# A minibinder against a PemK/MazF family toxin

## The starting design

The target is a type II toxin-antitoxin system toxin of the PemK/MazF family, from Bacillaceae, and the sequence may be one domain of it. All structures and effects on binding here are computed predictions, not measurements.

Target: MYMNWGGDLMTYKHKRRSFLIKTEKILMESDSDDTLNFAEWTWKKAHLRYKEKDKYKNGSVYYRGIYWVHLGYNIGREQDKHRPVVVVRTEKNSPLCAIIPLTTQRLNDNLWYHIDLDGFDNTALVEHFRVISKDRIDYQMRKRGKYGKAGFEDMKKIKGEIKRMYASGI

Starting binder: MSLVEVLKKLMRENKESPTYQSLGNDDAADEYAEKALKKLIDSGDYSEDALNDLFYQAGIPTEEDEEEFLKALEEYKNQ

Modelled complex:
């Protein structure tokens, strides 16, 4: 028999535990290497959300800066994992920033929404433009001992392609 | 406004923002940033690397602040 006092709390905890058990079962039935990485991200995500939140609220994230970030484990063809990104929008009074993920796998592929960054072995995937919490940021990429930043001309190209893709005709 | 005055304005605005994190002695950081500007002006090296070093030292994190400084720099170069 369900008891009103304490019953809602016990039901909540049992439901939470039930979903964790269901999740583990799916992982056990899947490939081992990918499931390990998913489990590590699940722990890291909980840590960032509940134990280490707002770590960048008082720190600067720089426009054009290239940072390694935890995109996590996502769905389907979404960009995921620990990847470099370029910051295309940051504000002094926001815990959020806008980024474009980078890859080494698309150099010179001639797609209009892929911008090869001068001075880096990276291509910006403009179609994966996204807002993230600054708390996903791990550290800034270094290039020859200096903090990595995309050049002014590359940023012009990137902003132009964002406009072309998402704001054309406005 | 002079180029030095623009840099000081931008540095002050950044220190007053909710996302600013002091690394210790703000007076020493200001002095170091002003020396970096003097070095850039005296050398005439306005390359992206030199500008990136200045922006990092002075704490100029946003596109709008970079553009404000670059506009002031262009006016300085044309006087």
């Amino acid at each position: 028999m369900y008891m009103n006092w304490g019953g809602d709390l016990m039901t909540y905890k049992h439901k939470r535990r039930s979903f964790l058990i269901k999740t583990e079962k799916i992982l056990m039935e899947s490939d081992s290497d990918d499931t390990l990485n998913f489990a590590e991200w699940t722990w890291k995500k909980a840590h960032l959300r509940y134990k280490e939140k707002d770590k960048y609220k008082n720190g600067s994230v720089y426009y054009r800066g290239i940072y390694w970030v935890h995109l996590g484990y996502n769905i389907g063809r979404e960009q995921d994992k620990h990847r470099p990104v370029v910051v295309v929008r940051t504000e002094k009074n926001s815990p959020l920033c806008a980024i474009i993920p980078l890859t080494t796998q698309r150099l010179n592929d001639n797609l209009w929404y892929h911008i090869d960054l001068d001075g880096f072995d990276n291509t910006a995937l403009v179609e994966h433009f996204r807002v993230i919490s600054k708390d996903r940021i791990d550290y800034q990429m270094r290039k020859r001992g200096k903090y990595g930043k995309a050049g002014f001309e590359d940023m012009k190209k990137i902003k132009g392609e964002i406009k072309r893709m998402y704001a054309s005709g406005i | 406004m002079s180029l030095v005055e623009v840099l000081k304005k931008l540095m002050r605005e950044n220190k007053e923002s909710p996302t600013y994190q002091s690394l210790g002695n703000d007076d020493a950081a200001d002095e170091y940033a002003e020396k970096a500007l003097k070095k850039l002006i005296d050398s005439g090296d306005y390359s992206e690397d030199a500008l990136n070093d200045l922006f990092y030292q002075a704490g100029i994190p946003t596109e709008e602040d970079e553009e404000e400084f670059l506009k002031a720099l262009e006016e300085y170069k044309n006087q």

The 79-residue binder presents the acidic start of helix 5 to the target's Arg64, Arg89, Lys92, Lys149 and Lys159. Just before that helix, binder Pro61 forms a backbone hydrogen bond with target Tyr63. Helix 4 lies against the target's Tyr62, Tyr147 and Phe152, while binder residues 17 to 19 meet its loop at Lys92 and Asn93.

Each design below mutates the baseline, the best sequence so far, which at first is this one.

## Helix 5

What does E66M do to the binder, whose Glu66 forms salt bridges with target Arg64 and Lys149? The design scores far below the baseline, and its placement on the target becomes uncertain. Methionine is uncharged, so it probably leaves those basic residues without a partner.

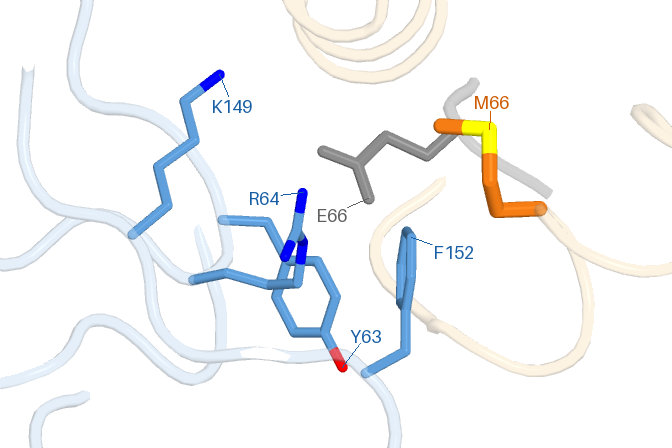
E66M near target Tyr63, Arg64, Lys149 and Phe152, with the old side chain gray, the new one orange and target residues blue. The close-ups each come from a single predicted structure, whose polar contacts are dashed; the text goes by what most predictions agree on, which may be fewer bonds.

How does L70Y fare, where binder Leu70 only grazes target Phe152? It is computed to be strongly unfavorable, with no reliable binding mode. The larger ring may not fit, though so light an original contact explains little.

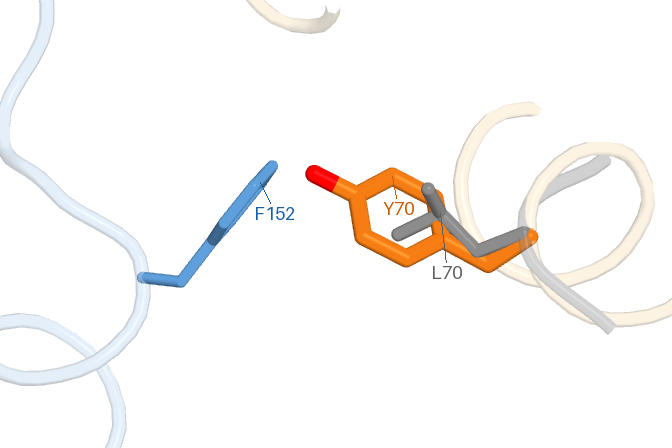
L70Y beside target Phe152, with the variant laid onto the baseline's pose.

Binder Glu64 pairs with target Arg89, so what follows from reversing its charge with E64R? The mutation is predicted to be tolerated, scoring about level with the baseline, which is kept. The arginine sits close to the like charge of Arg89 but forms a salt bridge with target Glu91, which binder Thr62 now also touches. The new pairing plausibly offsets the lost one.

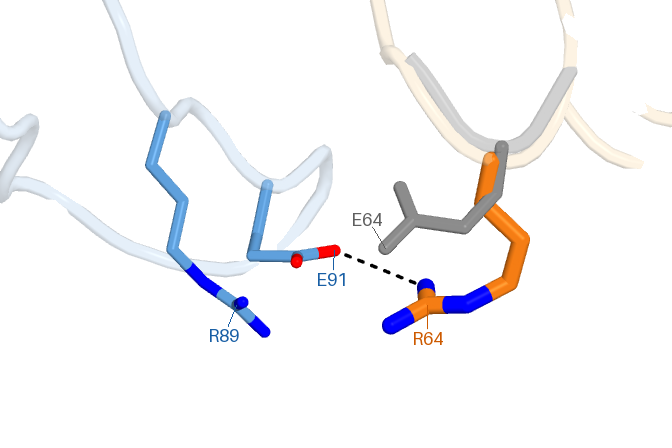
E64R with target Arg89 and Glu91.

And if E64L replaces that same partner of Arg89 with a hydrophobic residue? Predicted affinity falls sharply, and the binder finds no dependable position. Leucine can pair with neither Arg89 nor Glu91, which may be why it differs from arginine.

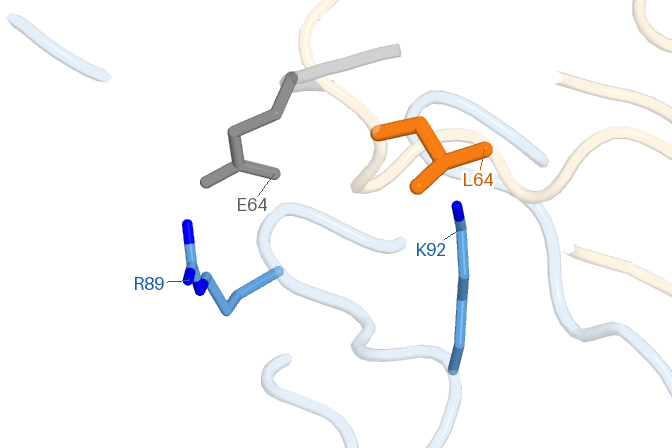
E64L near target Arg89 and Lys92, with the variant laid onto the baseline's pose.

Can E66L stand in for the glutamate that bridges target Arg64 and Lys149? This design scores plainly below the baseline. The leucine rests against target Tyr63, and the binder shifts: its Glu48 pairs with Arg64 and its Thr62 reaches Glu91, while residues 17 to 19 lose contacts with Lys92 and Asn93. The gains apparently fail to repay the losses.

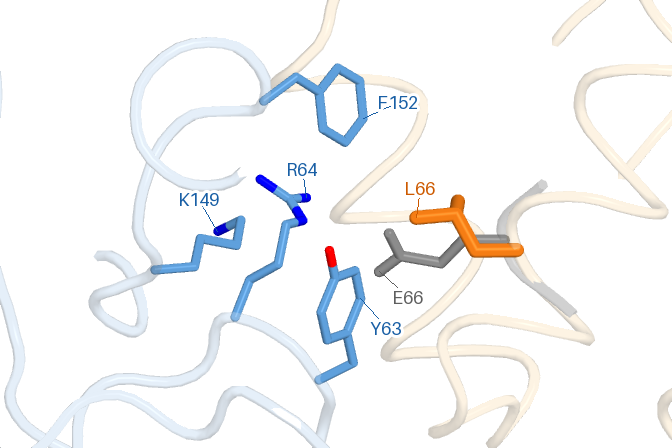
E66L among target Tyr63, Arg64, Lys149 and Phe152.

What about E64Y, an aromatic ring in place of the glutamate paired with target Arg89? It is predicted to be very damaging, leaving the complex poorly defined. As with leucine, an uncharged side chain seems ill suited to this charged patch.

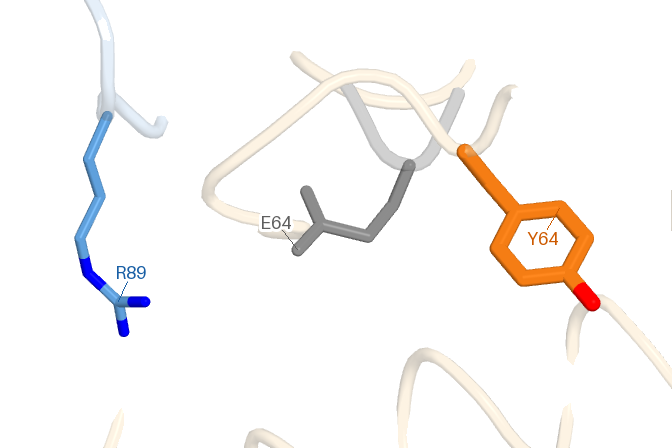
E64Y beside target Arg89.

## The loop before helix 2, and helices 4 and 5

Does E16N matter, given that binder Glu16 makes no lasting contact with the target? Predicted affinity rises, and this design becomes the baseline. Asn16 hydrogen-bonds to target Asn93, and binder Tyr56 gains a backbone hydrogen bond with target Tyr62. Binder Ser17 and Pro18 lose their contacts with Lys92 and Asn93, and Thr19 its hydrogen bond to the Lys92 backbone. The short, neutral amide may give the loop a better anchor.

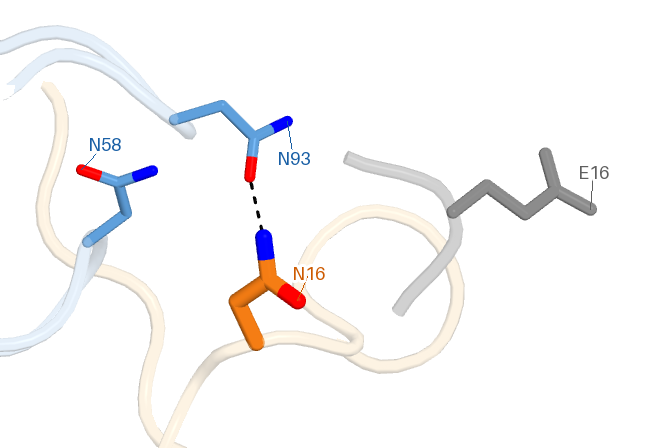
E16N with target Asn58 and Asn93, the old binder laid onto the new pose.

With Asn16 in place, how does E66L behave when it again removes the salt bridges to target Arg64 and Lys149? It scores far below the new baseline, and this time no clear arrangement emerges. Both backgrounds suggest that hydrophobic contact cannot replace the charge.

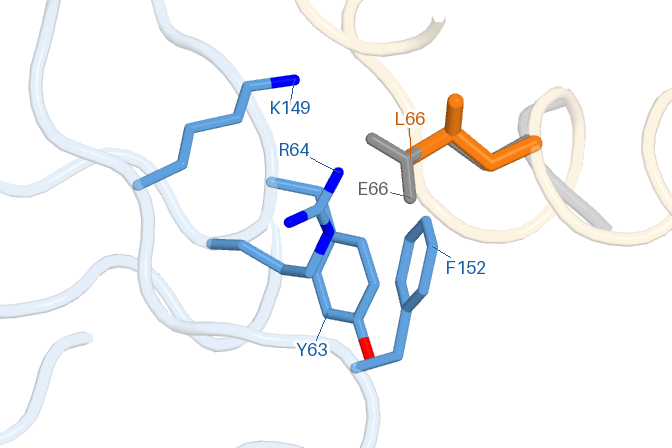
E66L near target Tyr63, Arg64, Lys149 and Phe152, with the variant laid onto the baseline's pose.

In helix 4, binder Glu48 lies against target Gly151 and Phe152 and hydrogen-bonds to the Phe152 backbone, so what does E48D change? The result is computed to be highly unfavorable. Aspartate still touches Phe152 but loses the hydrogen bond and the Gly151 contact. It has the same charge and is one carbon shorter, so reach is the likely issue.

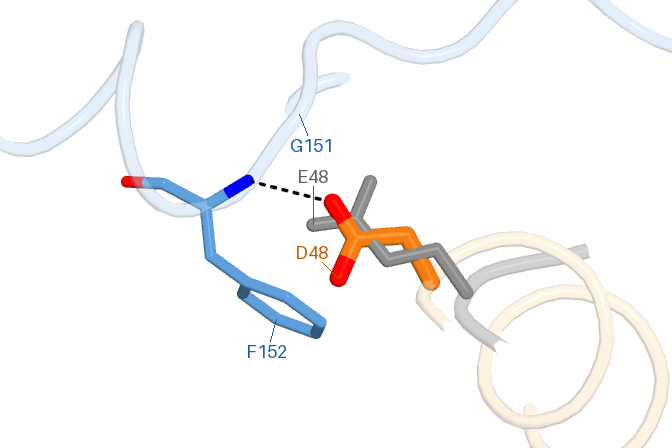
E48D with target Gly151 and Phe152.

What happens with E63I, where binder Glu63 hydrogen-bonds to target Tyr63, leans on it and pairs with Lys159? Predicted affinity falls steeply, and the binder cannot be placed with confidence. Isoleucine offers no polar group, and its branched shape may also sit poorly at the start of a helix.

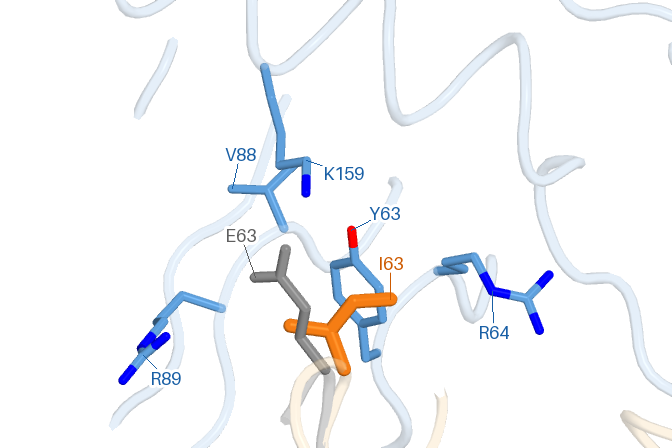
E63I near target Tyr63, Arg64, Val88, Arg89 and Lys159, with the variant laid onto the baseline's pose.

How does the charge reversal E66K play out at the glutamate bridging target Arg64 and Lys149? It is predicted to be severely damaging, with no settled binding mode. Lysine removes the attraction and probably adds repulsion from both residues.

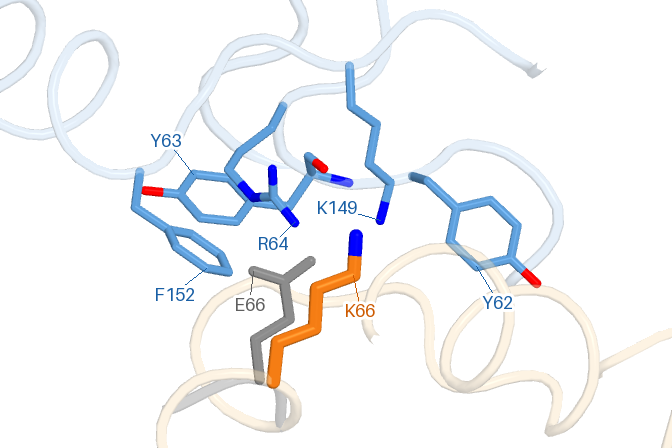
E66K near target Tyr62, Tyr63, Arg64, Lys149 and Phe152, with the variant laid onto the baseline's pose.

## The loops and the start of helix 5

Binder Thr62, just before helix 5, rests on target Lys92, so what comes of removing its methyl group with T62S? The design scores far below the baseline. Serine loses that contact and only brushes target Tyr63 and Thr90. The methyl may fill space or steady the loop, though the contacts hardly account for so large an effect.

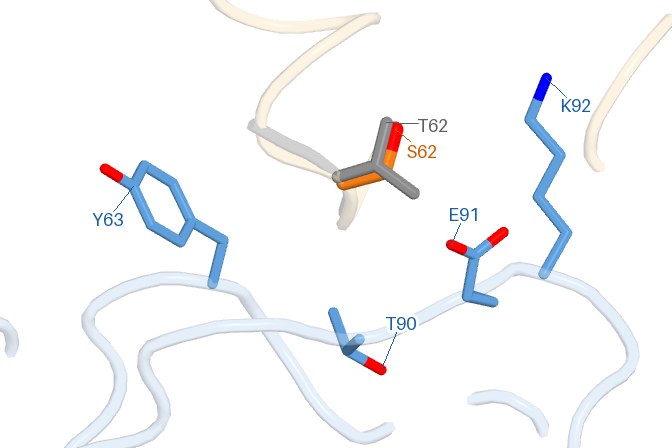
T62S with target Tyr63, Thr90, Glu91 and Lys92.

What is the effect of D65E, which lengthens the binder aspartate paired with target Lys92? It is computed to be very unfavorable, and the docking becomes unreliable. Since the charge is unchanged, the longer side chain probably disturbs the local geometry.

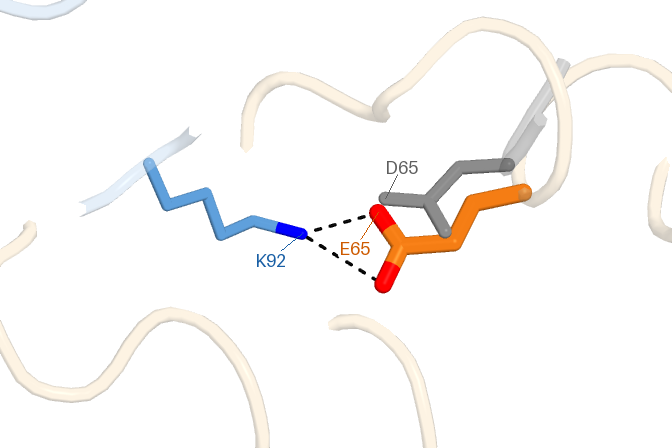
D65E beside target Lys92.

What does S17G do, now that binder Ser17 has no consistent target contact? It is predicted to be advantageous and joins E16N in the baseline. Gly17 lightly meets target Asn58 and Ser60, and binder Pro61 gains contact with Lys92. Glycine's small size and backbone freedom may let the loop settle closer.

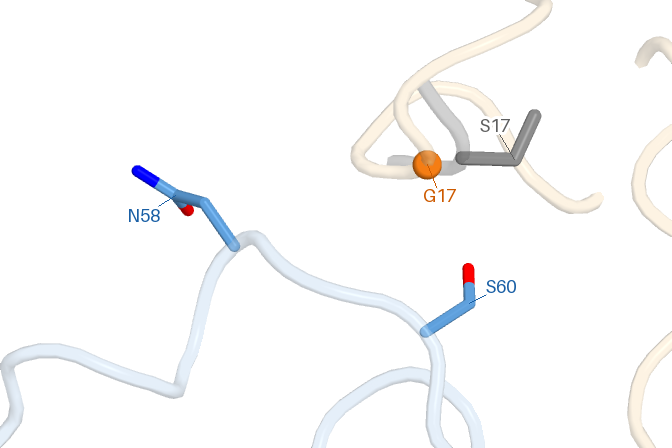
S17G with target Asn58 and Ser60.

How does E64D, a shortening of the binder glutamate paired with target Arg89, compare? Predicted affinity is essentially unchanged, and the baseline keeps Glu64. Aspartate retains the salt bridge but lies near the like charge of target Glu91, and binder Leu70 loses contact with Phe152. Having a charge here appears to matter more than exact length.

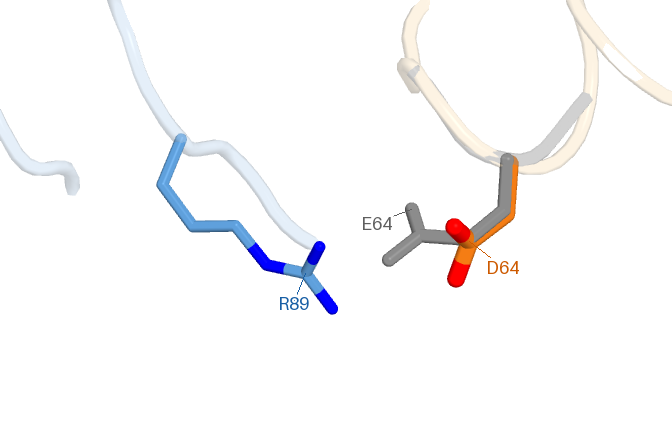
E64D beside target Arg89.

What does E63P do to the binder position that now lies against target Tyr63 and Lys159 and forms a salt bridge with the latter? The design scores plainly below the baseline. Proline keeps the contact with Tyr63, which binder Glu66 now also touches, but loses Lys159. Proline often suits the first turn of a helix, which may explain why it costs less than isoleucine, though both lack the charge.

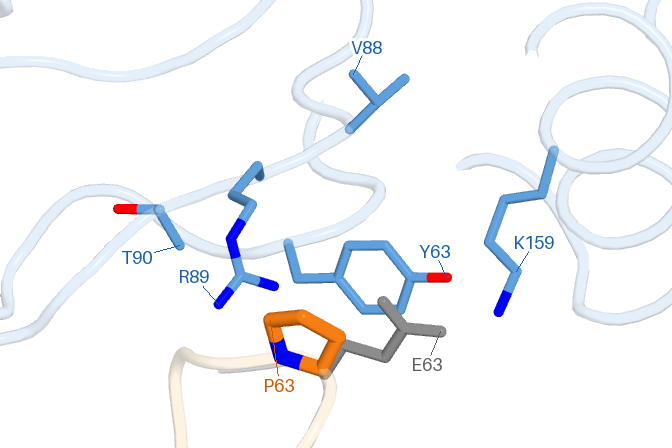
E63P among target Tyr63, Val88, Arg89, Thr90 and Lys159.

## The whole interface

The best design carries E16N and S17G. It scores far above the starting design, and its interface is predicted with confidence.

Final binder: MSLVEVLKKLMRENKNGPTYQSLGNDDAADEYAEKALKKLIDSGDYSEDALNDLFYQAGIPTEEDEEEFLKALEEYKNQ

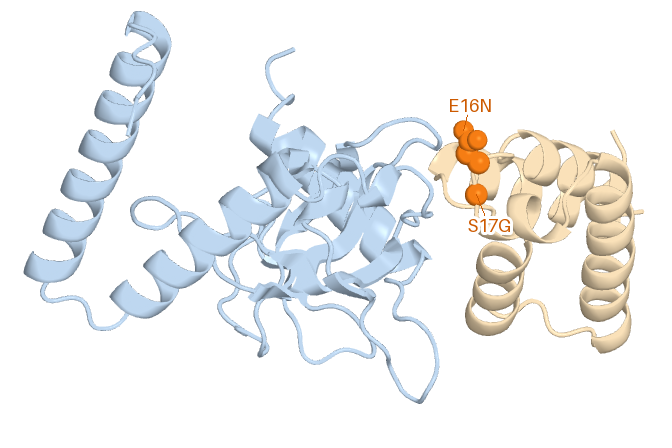
The final complex, with the target pale blue, the binder pale orange and the side chains that differ from the start as orange spheres.

The predictions favor a binder that meets this basic surface with well-placed acids: Glu66 for target Arg64 and Lys149, Glu63 for Lys159, and Asp65 for Lys92. Length matters too, with aspartate preferred at 65 and glutamate at 48, where it reaches the target's Phe152 backbone. Binder position 64, near target Arg89 and Glu91, accepts either charge.

In the binder's loops, the predictions favor threonine at 62, asparagine at 16 to hydrogen-bond with target Asn93, and glycine at 17. Binder Leu51, Asn52, Asp53, Tyr56 and Pro61 also form part of the modelled interface, but were not varied.

The changes predicted to be damaging, and so best avoided, are hydrophobic replacements at binder positions 63, 64 and 66, a positive charge at 66, tyrosine at 70, and the seemingly conservative E48D, T62S and D65E.